An antibody Fv against a Rhizobium DUF736 family protein

The binder, an antibody Fv, covers a patch of strands and adjoining loops on a DUF736 family protein from Rhizobium, a surface that mixes charged and hydrophobic side chains. All structures and binding effects described here are computed, and would need experiments to confirm them.

Target sequence: MKIGRFERTEQGFKGRIITLECQSEKVEIRSKKEEGAYDVLINGADVGYAKVSGVDRDVIVVQIDDPSFDAPIEAQLRPDGIWFALERKRS

Starting binder: VH: QVQLVESGGGVVQPGRSLRLSCAASGFTFSTYPMHWVRQAPGKGLEWVALIDYYGSKQYYSDSVKGRFTISRDNSKNTLYLQLKSLRPDDTAVYYCVGQLAASPPGSPEHWGQGTLVTVSS VL: DIQMTQSPSSLSASIGDRVTITCRASRHIDDDLNWYQHKPGRAPKLLIYEASNLQAGVPSRFSGSGSGTDFTFTISSLQPEDFATYYCQQFDGKSSAFGGGTKVDIK

Co-folded model of the target and the binder:
Amino acid sequence: MKIGRFERTEQGFKGRIITLECQSEKVEIRSKKEEGAYDVLINGADVGYAKVSGVDRDVIVVQIDDPSFDAPIEAQLRPDGIWFALERKRS
Amino acid sequence: QVQLVESGGGVVQPGRSLRLSCAASGFTFSTYPMHWVRQAPGKGLEWVALIDYYGSKQYYSDSVKGRFTISRDNSKNTLYLQLKSLRPDDTAVYYCVGQLAASPPGSPEHWGQGTLVTVSS
Amino acid sequence: DIQMTQSPSSLSASIGDRVTITCRASRHIDDDLNWYQHKPGRAPKLLIYEASNLQAGVPSRFSGSGSGTDFTFTISSLQPEDFATYYCQQFDGKSSAFGGGTKVDIK
């Protein structure tokens, strides 16, 4: 299920997430010093992490958590044309 | 100051080729998807082509597919459009465009001033 | 390619009027539709993105609605600076198409 749309930036990705649990137009997936690793920030707050998939280098595995969530949001960021779709994994 | 400057336009005969260039400055070119948009005299805007930030994916309108080739050189901050098999209905001002409607509030759009291509016998 | 049918092609209206422009897509495009204002000698300006979202810095008299195939753009009270040509534009991250444009003349 697609829950977000992102575009590439110098520091990684930026975009939005729209789910019942999480709605923000200020989401960053920001590169860390370690290649293939990212922090996830929503409205400037560090709420998660991401890493390049060990199986598919075009895919970034994303996890976001907040005390208000029933469970962490687990998703994959995939290329979609010139954008990137954030797709929620089914649990 | 952000600039997109198109060049390479001119008057050519049908069936000939041209290469358009767009020199970018004042922003981080390598993080922008780039488009060509054209406007025929007295007509509306027409989208022509799109290239992603790495140059690995290209998309074309049906009207130019197979005849035009979009490319970029990020080391030179330059976008290109190779126009082949030109027809009179390709006559237009061609605009270089950085970002075309970002989904979230994102990077600003940048438009060049355009370069005129006239195809006539 | 998607065909974007925009109507009317031109209209005349008085200052203070409500102006409505429509756009129809040849297939379902979700909310992947934007509205642009284009004034002579200026670059086109994004007003509305994803059908209904007002771009930052754009006056609230501009609005958009619709999803799927039928979209509407509205100027609630026409101002002198709104004399322009307006375009709907579909873009899904792969391909794009503009509507034919609507020239809005004052009076």

Binder residues are marked HC for the heavy chain or LC for the light chain, and are numbered sequentially along each chain. Residues without a chain label belong to the target. Each variant is compared with the parent sequence, meaning the best design so far.

Which way does predicted affinity move with HC P33A, in CDR-H1? Downward. The proline rests against the target's I82, and alanine still reaches it, but the smaller side chain probably covers this hydrophobic residue less well. HC Q99 also loses its hydrogen bond to E7. The proline stays.

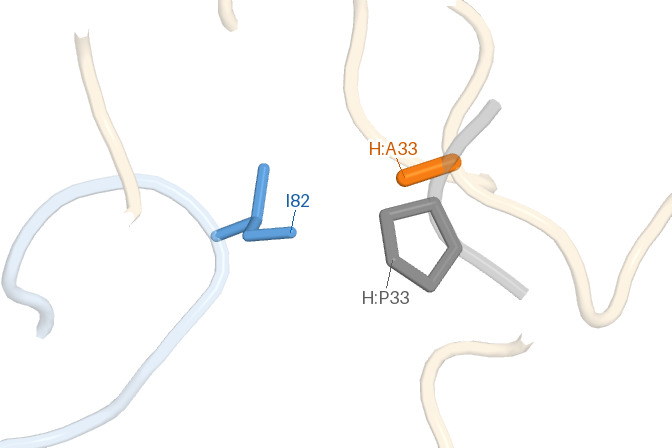
HC P33A beside I82, with the old side chain in gray, the new one in orange and target residues in blue. Each close-up shows one of several predicted models, with close polar atoms joined by dashes; the text counts only contacts that most of the models share.

Would a variant carrying LC G93D, in CDR-L3, be expected to bind better or worse than the parent sequence? Far worse. The glycine makes a backbone-to-backbone hydrogen bond with I82, whereas the aspartate variant cannot be placed on the target with confidence. A plausible inference is that so close an approach leaves little room for a side chain. The glycine is kept.

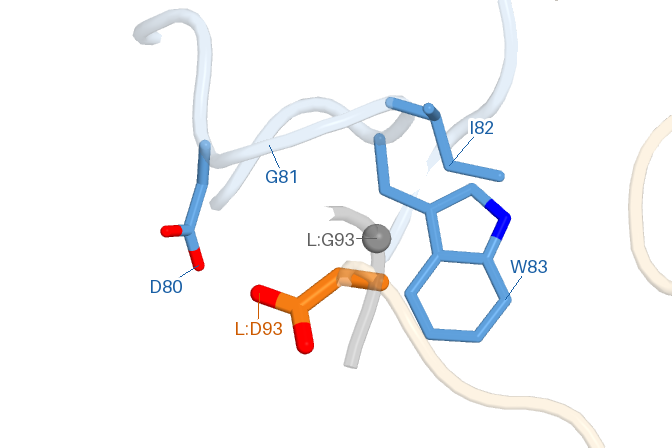
LC G93D with target residues D80, G81, I82 and W83.

Does HC D52M, in CDR-H2, weaken or strengthen predicted binding? It weakens it. The aspartate only grazes I82, while methionine lies against both G81 and I82, and the backbone of HC S107 gains a hydrogen bond to E7. These added contacts do not explain the decline, but they show that more hydrophobic contact need not help. The mutation is dropped.

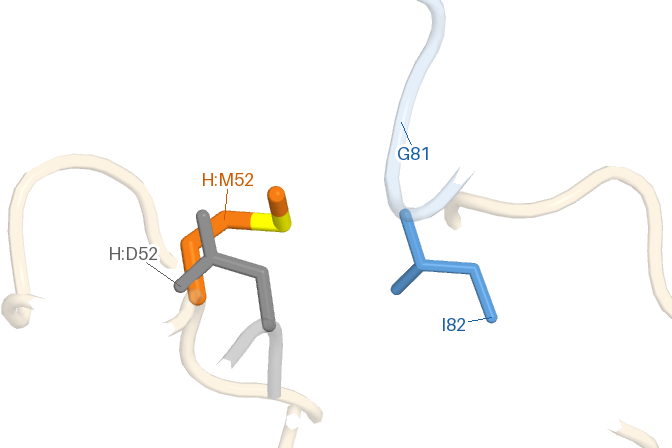
HC D52M with target residues G81 and I82.

What does HC A102P, in CDR-H3, do to computed affinity? It leaves it about the same. The alanine has no lasting contact with the target, and proline merely brushes E7. HC T31 loses touch with T9, at no evident cost. The parent sequence is unchanged.

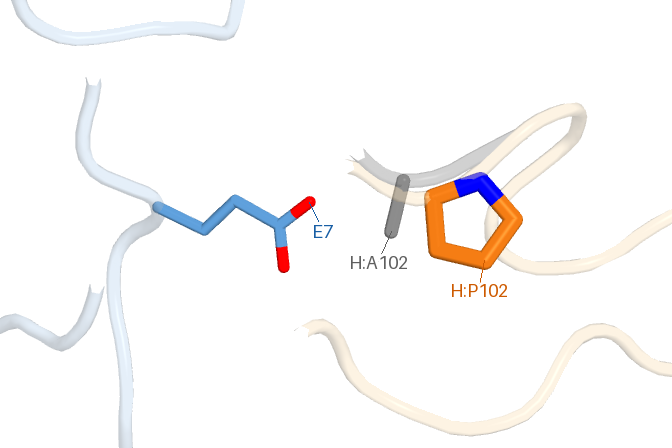
HC A102P with target residue E7.

True or false: LC D92M, in CDR-L3, would boost predicted affinity. False; it falls sharply. The aspartate makes only glancing contact with W83, and with methionine there is no reliable model of the complex. So faint a contact cannot account for the loss, though the aspartate may help shape the loop that meets the target. It is retained.

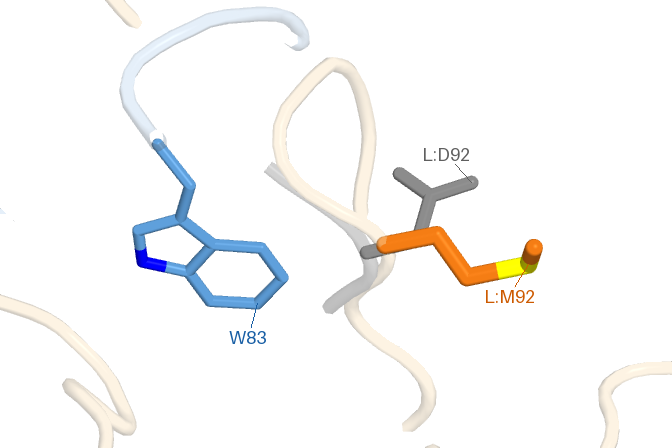
LC D92M with target residue W83.

In which direction does HC G106D, in CDR-H3, move the modelled affinity? Nowhere to speak of. The glycine makes no steady contact. The aspartate forms a hydrogen bond to K14, but through its backbone, so the new negative charge finds no salt bridge with that lysine. The mutation is not carried forward.

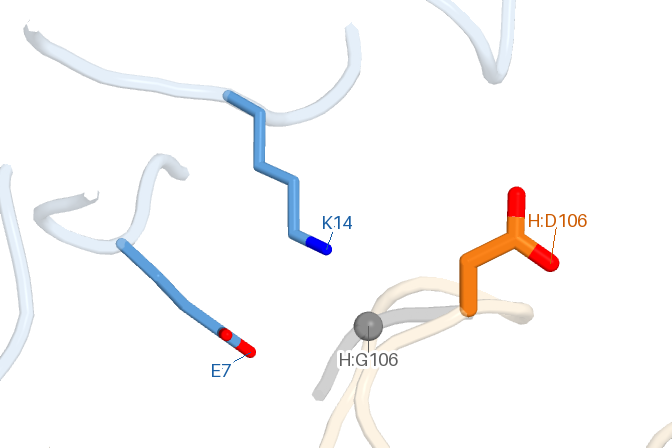
HC G106D with target residues E7 and K14.

If you were choosing whether to order the CDR-H3 variant HC S107F, should you expect better or worse binding? Neither; the prediction is about the same. The serine lightly touches E7 and K14, while phenylalanine settles against W83. HC Y59 gains contact with G81, but HC Q99 loses its hydrogen bond to E7, so gains and losses may cancel. The serine remains.

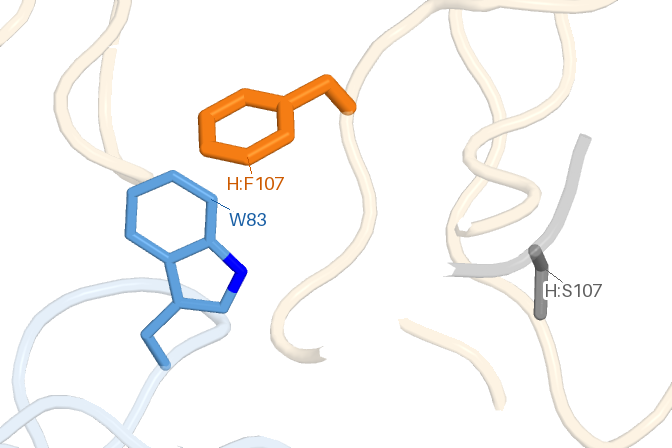
HC S107F with target residue W83, the old binder laid onto the new pose.

Is binding predicted to weaken or strengthen with LC F91I, in CDR-L3? It weakens. The phenylalanine lies against I82 and W83, and isoleucine keeps only W83. The binder shifts, bringing HC Y59 onto I82 and HC P105 onto R5 and E7, while LC K94 loses its salt bridge to D80. The flat ring probably seats this loop better than a branched side chain does, and it is kept.

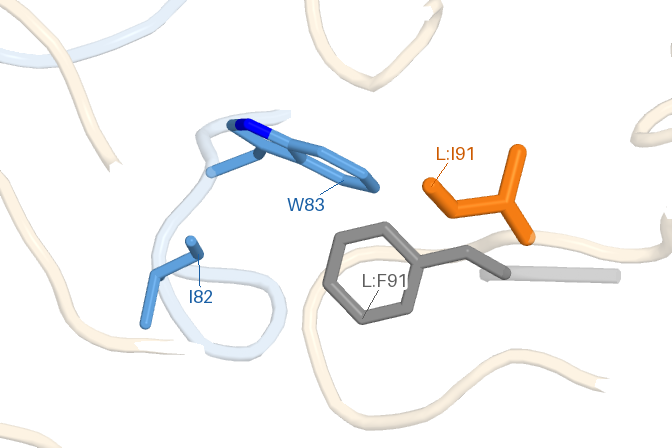
LC F91I with target residues I82 and W83.

What effect does HC T28P, in CDR-H1, have on predicted affinity? Essentially none. The threonine touches E10 and hydrogen-bonds to it; proline has no hydroxyl and keeps only the touch. Either that bond is worth little, or a new one from the HC S107 backbone to E7 makes up for it. The parent sequence stands.

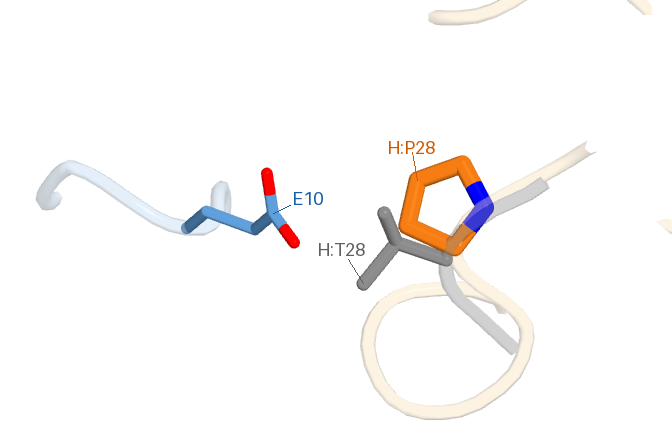
HC T28P with target residue E10.

True or false: HC Y59K, in CDR-H2, would raise computed affinity. False; it stays roughly level. The tyrosine skims G81 and I82, and lysine makes no regular contact. HC L50 comes off I82, while CDR-H3 gains contacts with E7, G15 and R16. The ring appears dispensable, but lysine offers no advantage and is not adopted.

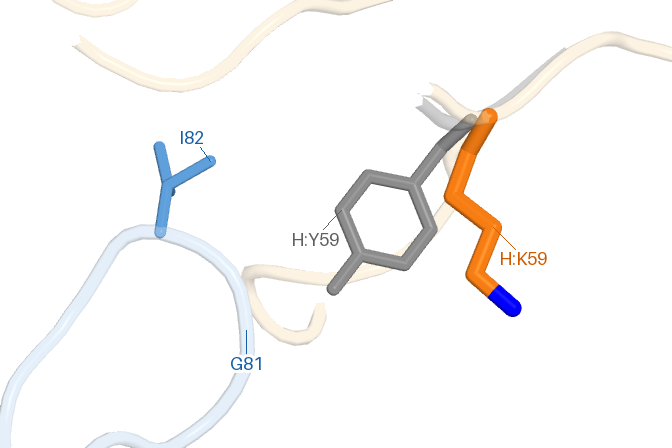
HC Y59K with target residues G81 and I82.

Which way does predicted affinity go with HC P105S, in CDR-H3? Upward. The proline lies against E25, whereas serine sits against E7 and hydrogen-bonds to it through both backbone and side chain. Proline has neither a backbone NH nor a hydroxyl to offer a carboxylate, which probably explains the gain. HC Y53 also turns from R8 to bond with E7, and HC P104 meets R5. This variant becomes the parent sequence.

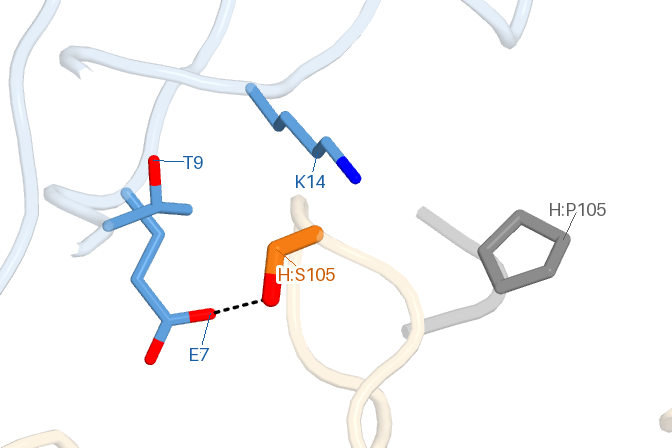
HC P105S with target residues E7, T9 and K14, the old binder laid onto the new pose.

Would adding HC Y53K, in CDR-H2, be expected to give better or worse binding? Better; predicted binding improves. In the parent sequence, the tyrosine rests on E7 and hydrogen-bonds to it and to the I82 backbone. Lysine instead bonds to the backbone of R8, and LC Y49 gains a hydrogen bond to E25. A slim, flexible donor may fit this spot more easily than a ring, though the contacts alone do not settle why. The mutation joins HC P105S in the new parent sequence.

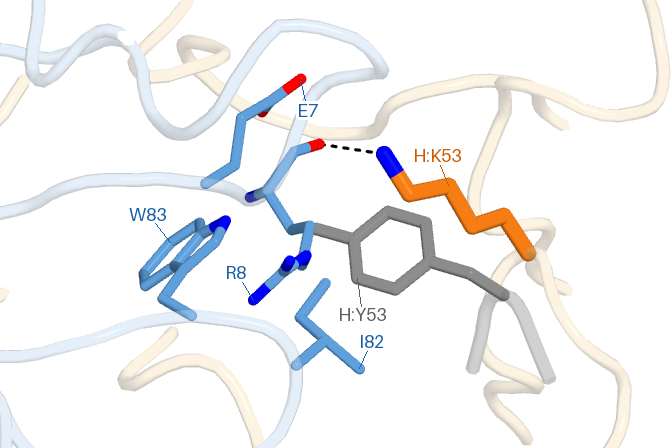
HC Y53K with target residues E7, R8, I82 and W83.

Does LC G93N, in CDR-L3, weaken or strengthen modelled binding? It weakens it greatly. Asparagine preserves the backbone hydrogen bond with I82, touches D80 and W83, and hydrogen-bonds to D80. However, LC K94 loses its contact and salt bridge with D80. Since neutral asparagine and charged aspartate both fare badly here, the likely problem is the added bulk, or the loss of glycine's backbone freedom. The glycine stays.

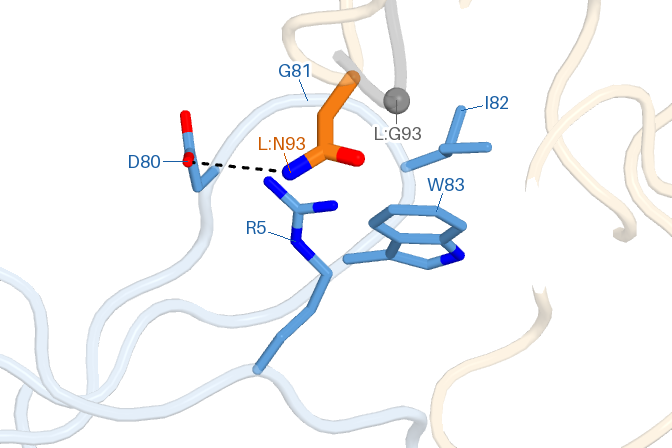
LC G93N with target residues R5, D80, G81, I82 and W83.

What does HC P104V, in CDR-H3, do to predicted affinity? It reduces it sharply. The proline now nestles against R5, F6, E7 and W83, while valine only grazes K14. Hydrogen bonds from HC S105 to E7 and from LC Y49 to E25 disappear too. The proline ring seems both to fill this site and to hold the loop in position, which a similarly sized hydrophobic side chain cannot do. The mutation is discarded.

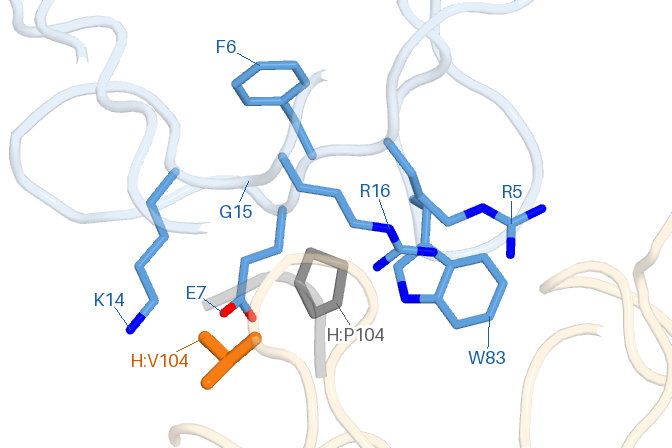
HC P104V with target residues R5, F6, E7, K14, G15, R16 and W83.

True or false: HC K57T, in CDR-H2, would improve the expected affinity. False; it holds about level. The lysine hydrogen-bonds to the G81 backbone, and the shorter threonine makes no steady contact. HC D52 also slips off I82. Neither contact appears essential, and the parent sequence keeps its lysine.

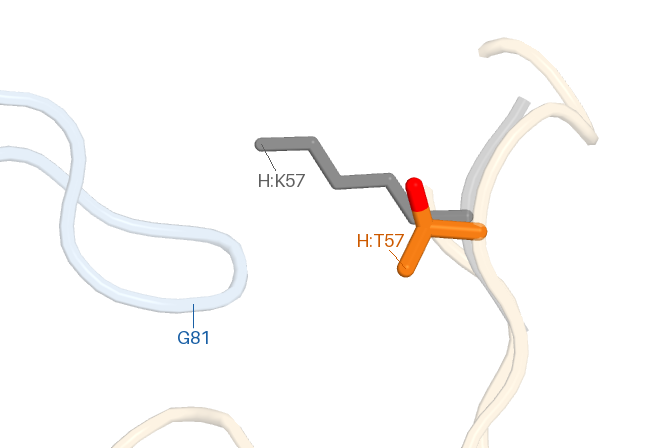
HC K57T with target residue G81.

Where does computed affinity go with LC E50R, in CDR-L2? It stays about where it is. The glutamate forms salt bridges with R5 and R16. Arginine gives these up and lies against the like-charged R16, but finds a salt bridge with E25. Hydrogen bonds from HC S103 to E7 and from LC Y49 to E25 are lost. Having partners of both signs nearby may be why the charge reversal is tolerated. The glutamate is retained.

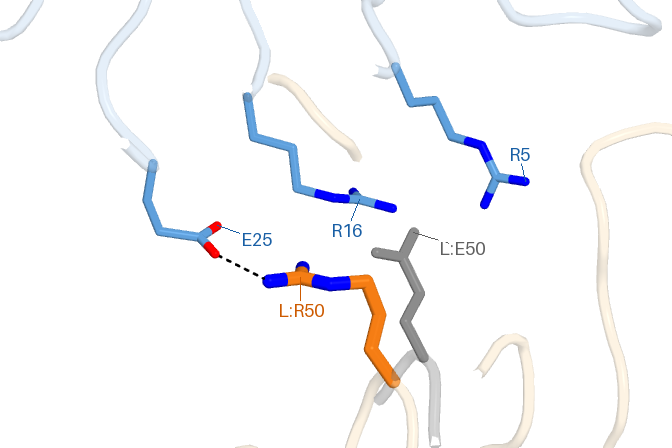
LC E50R with target residues R5, R16 and E25.

Should someone ordering HC Y54F, in CDR-H2, expect better or worse binding than from the parent sequence? Neither; the two are predicted to be much alike. The tyrosine, which hydrogen-bonds to R8 in the starting design, barely reaches it in the parent sequence, and phenylalanine has no lasting contact. The hydroxyl apparently has little left to do. The mutation is not kept.

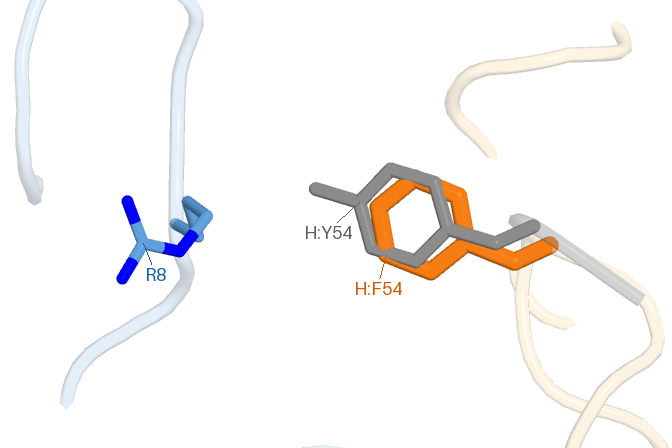
HC Y54F with target residue R8.

Does HC L50T, in CDR-H2, weaken or strengthen predicted binding? Neither; it is steady. Leucine and threonine both touch I82, and LC F91 regains contact with that residue, perhaps making up for the smaller side chain. The leucine remains.

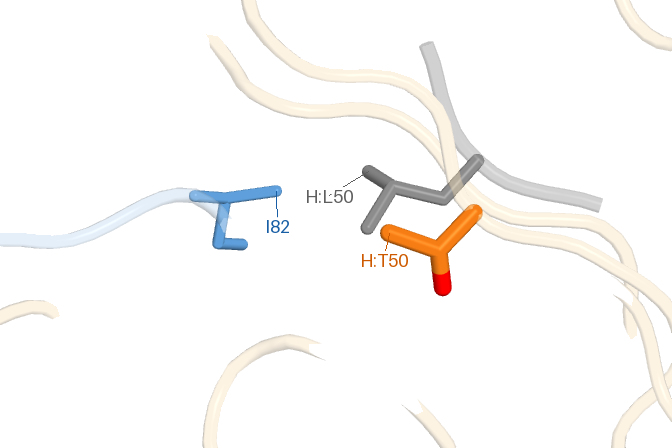
HC L50T with target residue I82.

The best design overall carries HC P105S and HC Y53K. It is predicted to bind far better than the starting design, and its interface is modelled with confidence.

Final binder: VH: QVQLVESGGGVVQPGRSLRLSCAASGFTFSTYPMHWVRQAPGKGLEWVALIDKYGSKQYYSDSVKGRFTISRDNSKNTLYLQLKSLRPDDTAVYYCVGQLAASPSGSPEHWGQGTLVTVSS VL: DIQMTQSPSSLSASIGDRVTITCRASRHIDDDLNWYQHKPGRAPKLLIYEASNLQAGVPSRFSGSGSGTDFTFTISSLQPEDFATYYCQQFDGKSSAFGGGTKVDIK

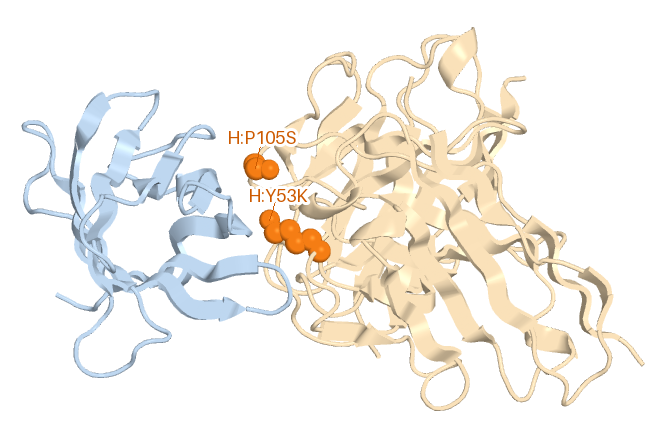
The whole final complex, with the target in pale blue, the binder in pale orange and the side chains that differ from the start as orange spheres.

On the target's strands, the predictions favor a rigid proline at HC 104 against R5, F6, E7 and W83, followed by a small hydrogen-bond donor at HC 105 for E7. HC S103 also bonds to E7, and lysine is preferred to tyrosine at HC 53, where it reaches the R8 backbone. LC D32 and LC E50 pair with the target's arginines, although LC 50 tolerates the opposite charge.

Around the target's D80 to W83 stretch, the predictions favor proline at HC 33 against I82, an aromatic ring at LC 91 against W83, and glycine at LC 93 for the close backbone approach to I82. The salt bridge from LC K94 to D80 looks worth preserving, since affinity is predicted to fall in the variants seen to break it, though that lysine is never mutated itself.

The predictions argue against adding a side chain at LC 93, shrinking HC P33, putting a branched residue in place of HC P104 or LC F91, and swapping HC D52 or LC D92 for methionine. The substitutions tried at HC 28, 50, 54, 57, 59, 102, 106 and 107 make little computed difference, so these positions appear to offer the most freedom.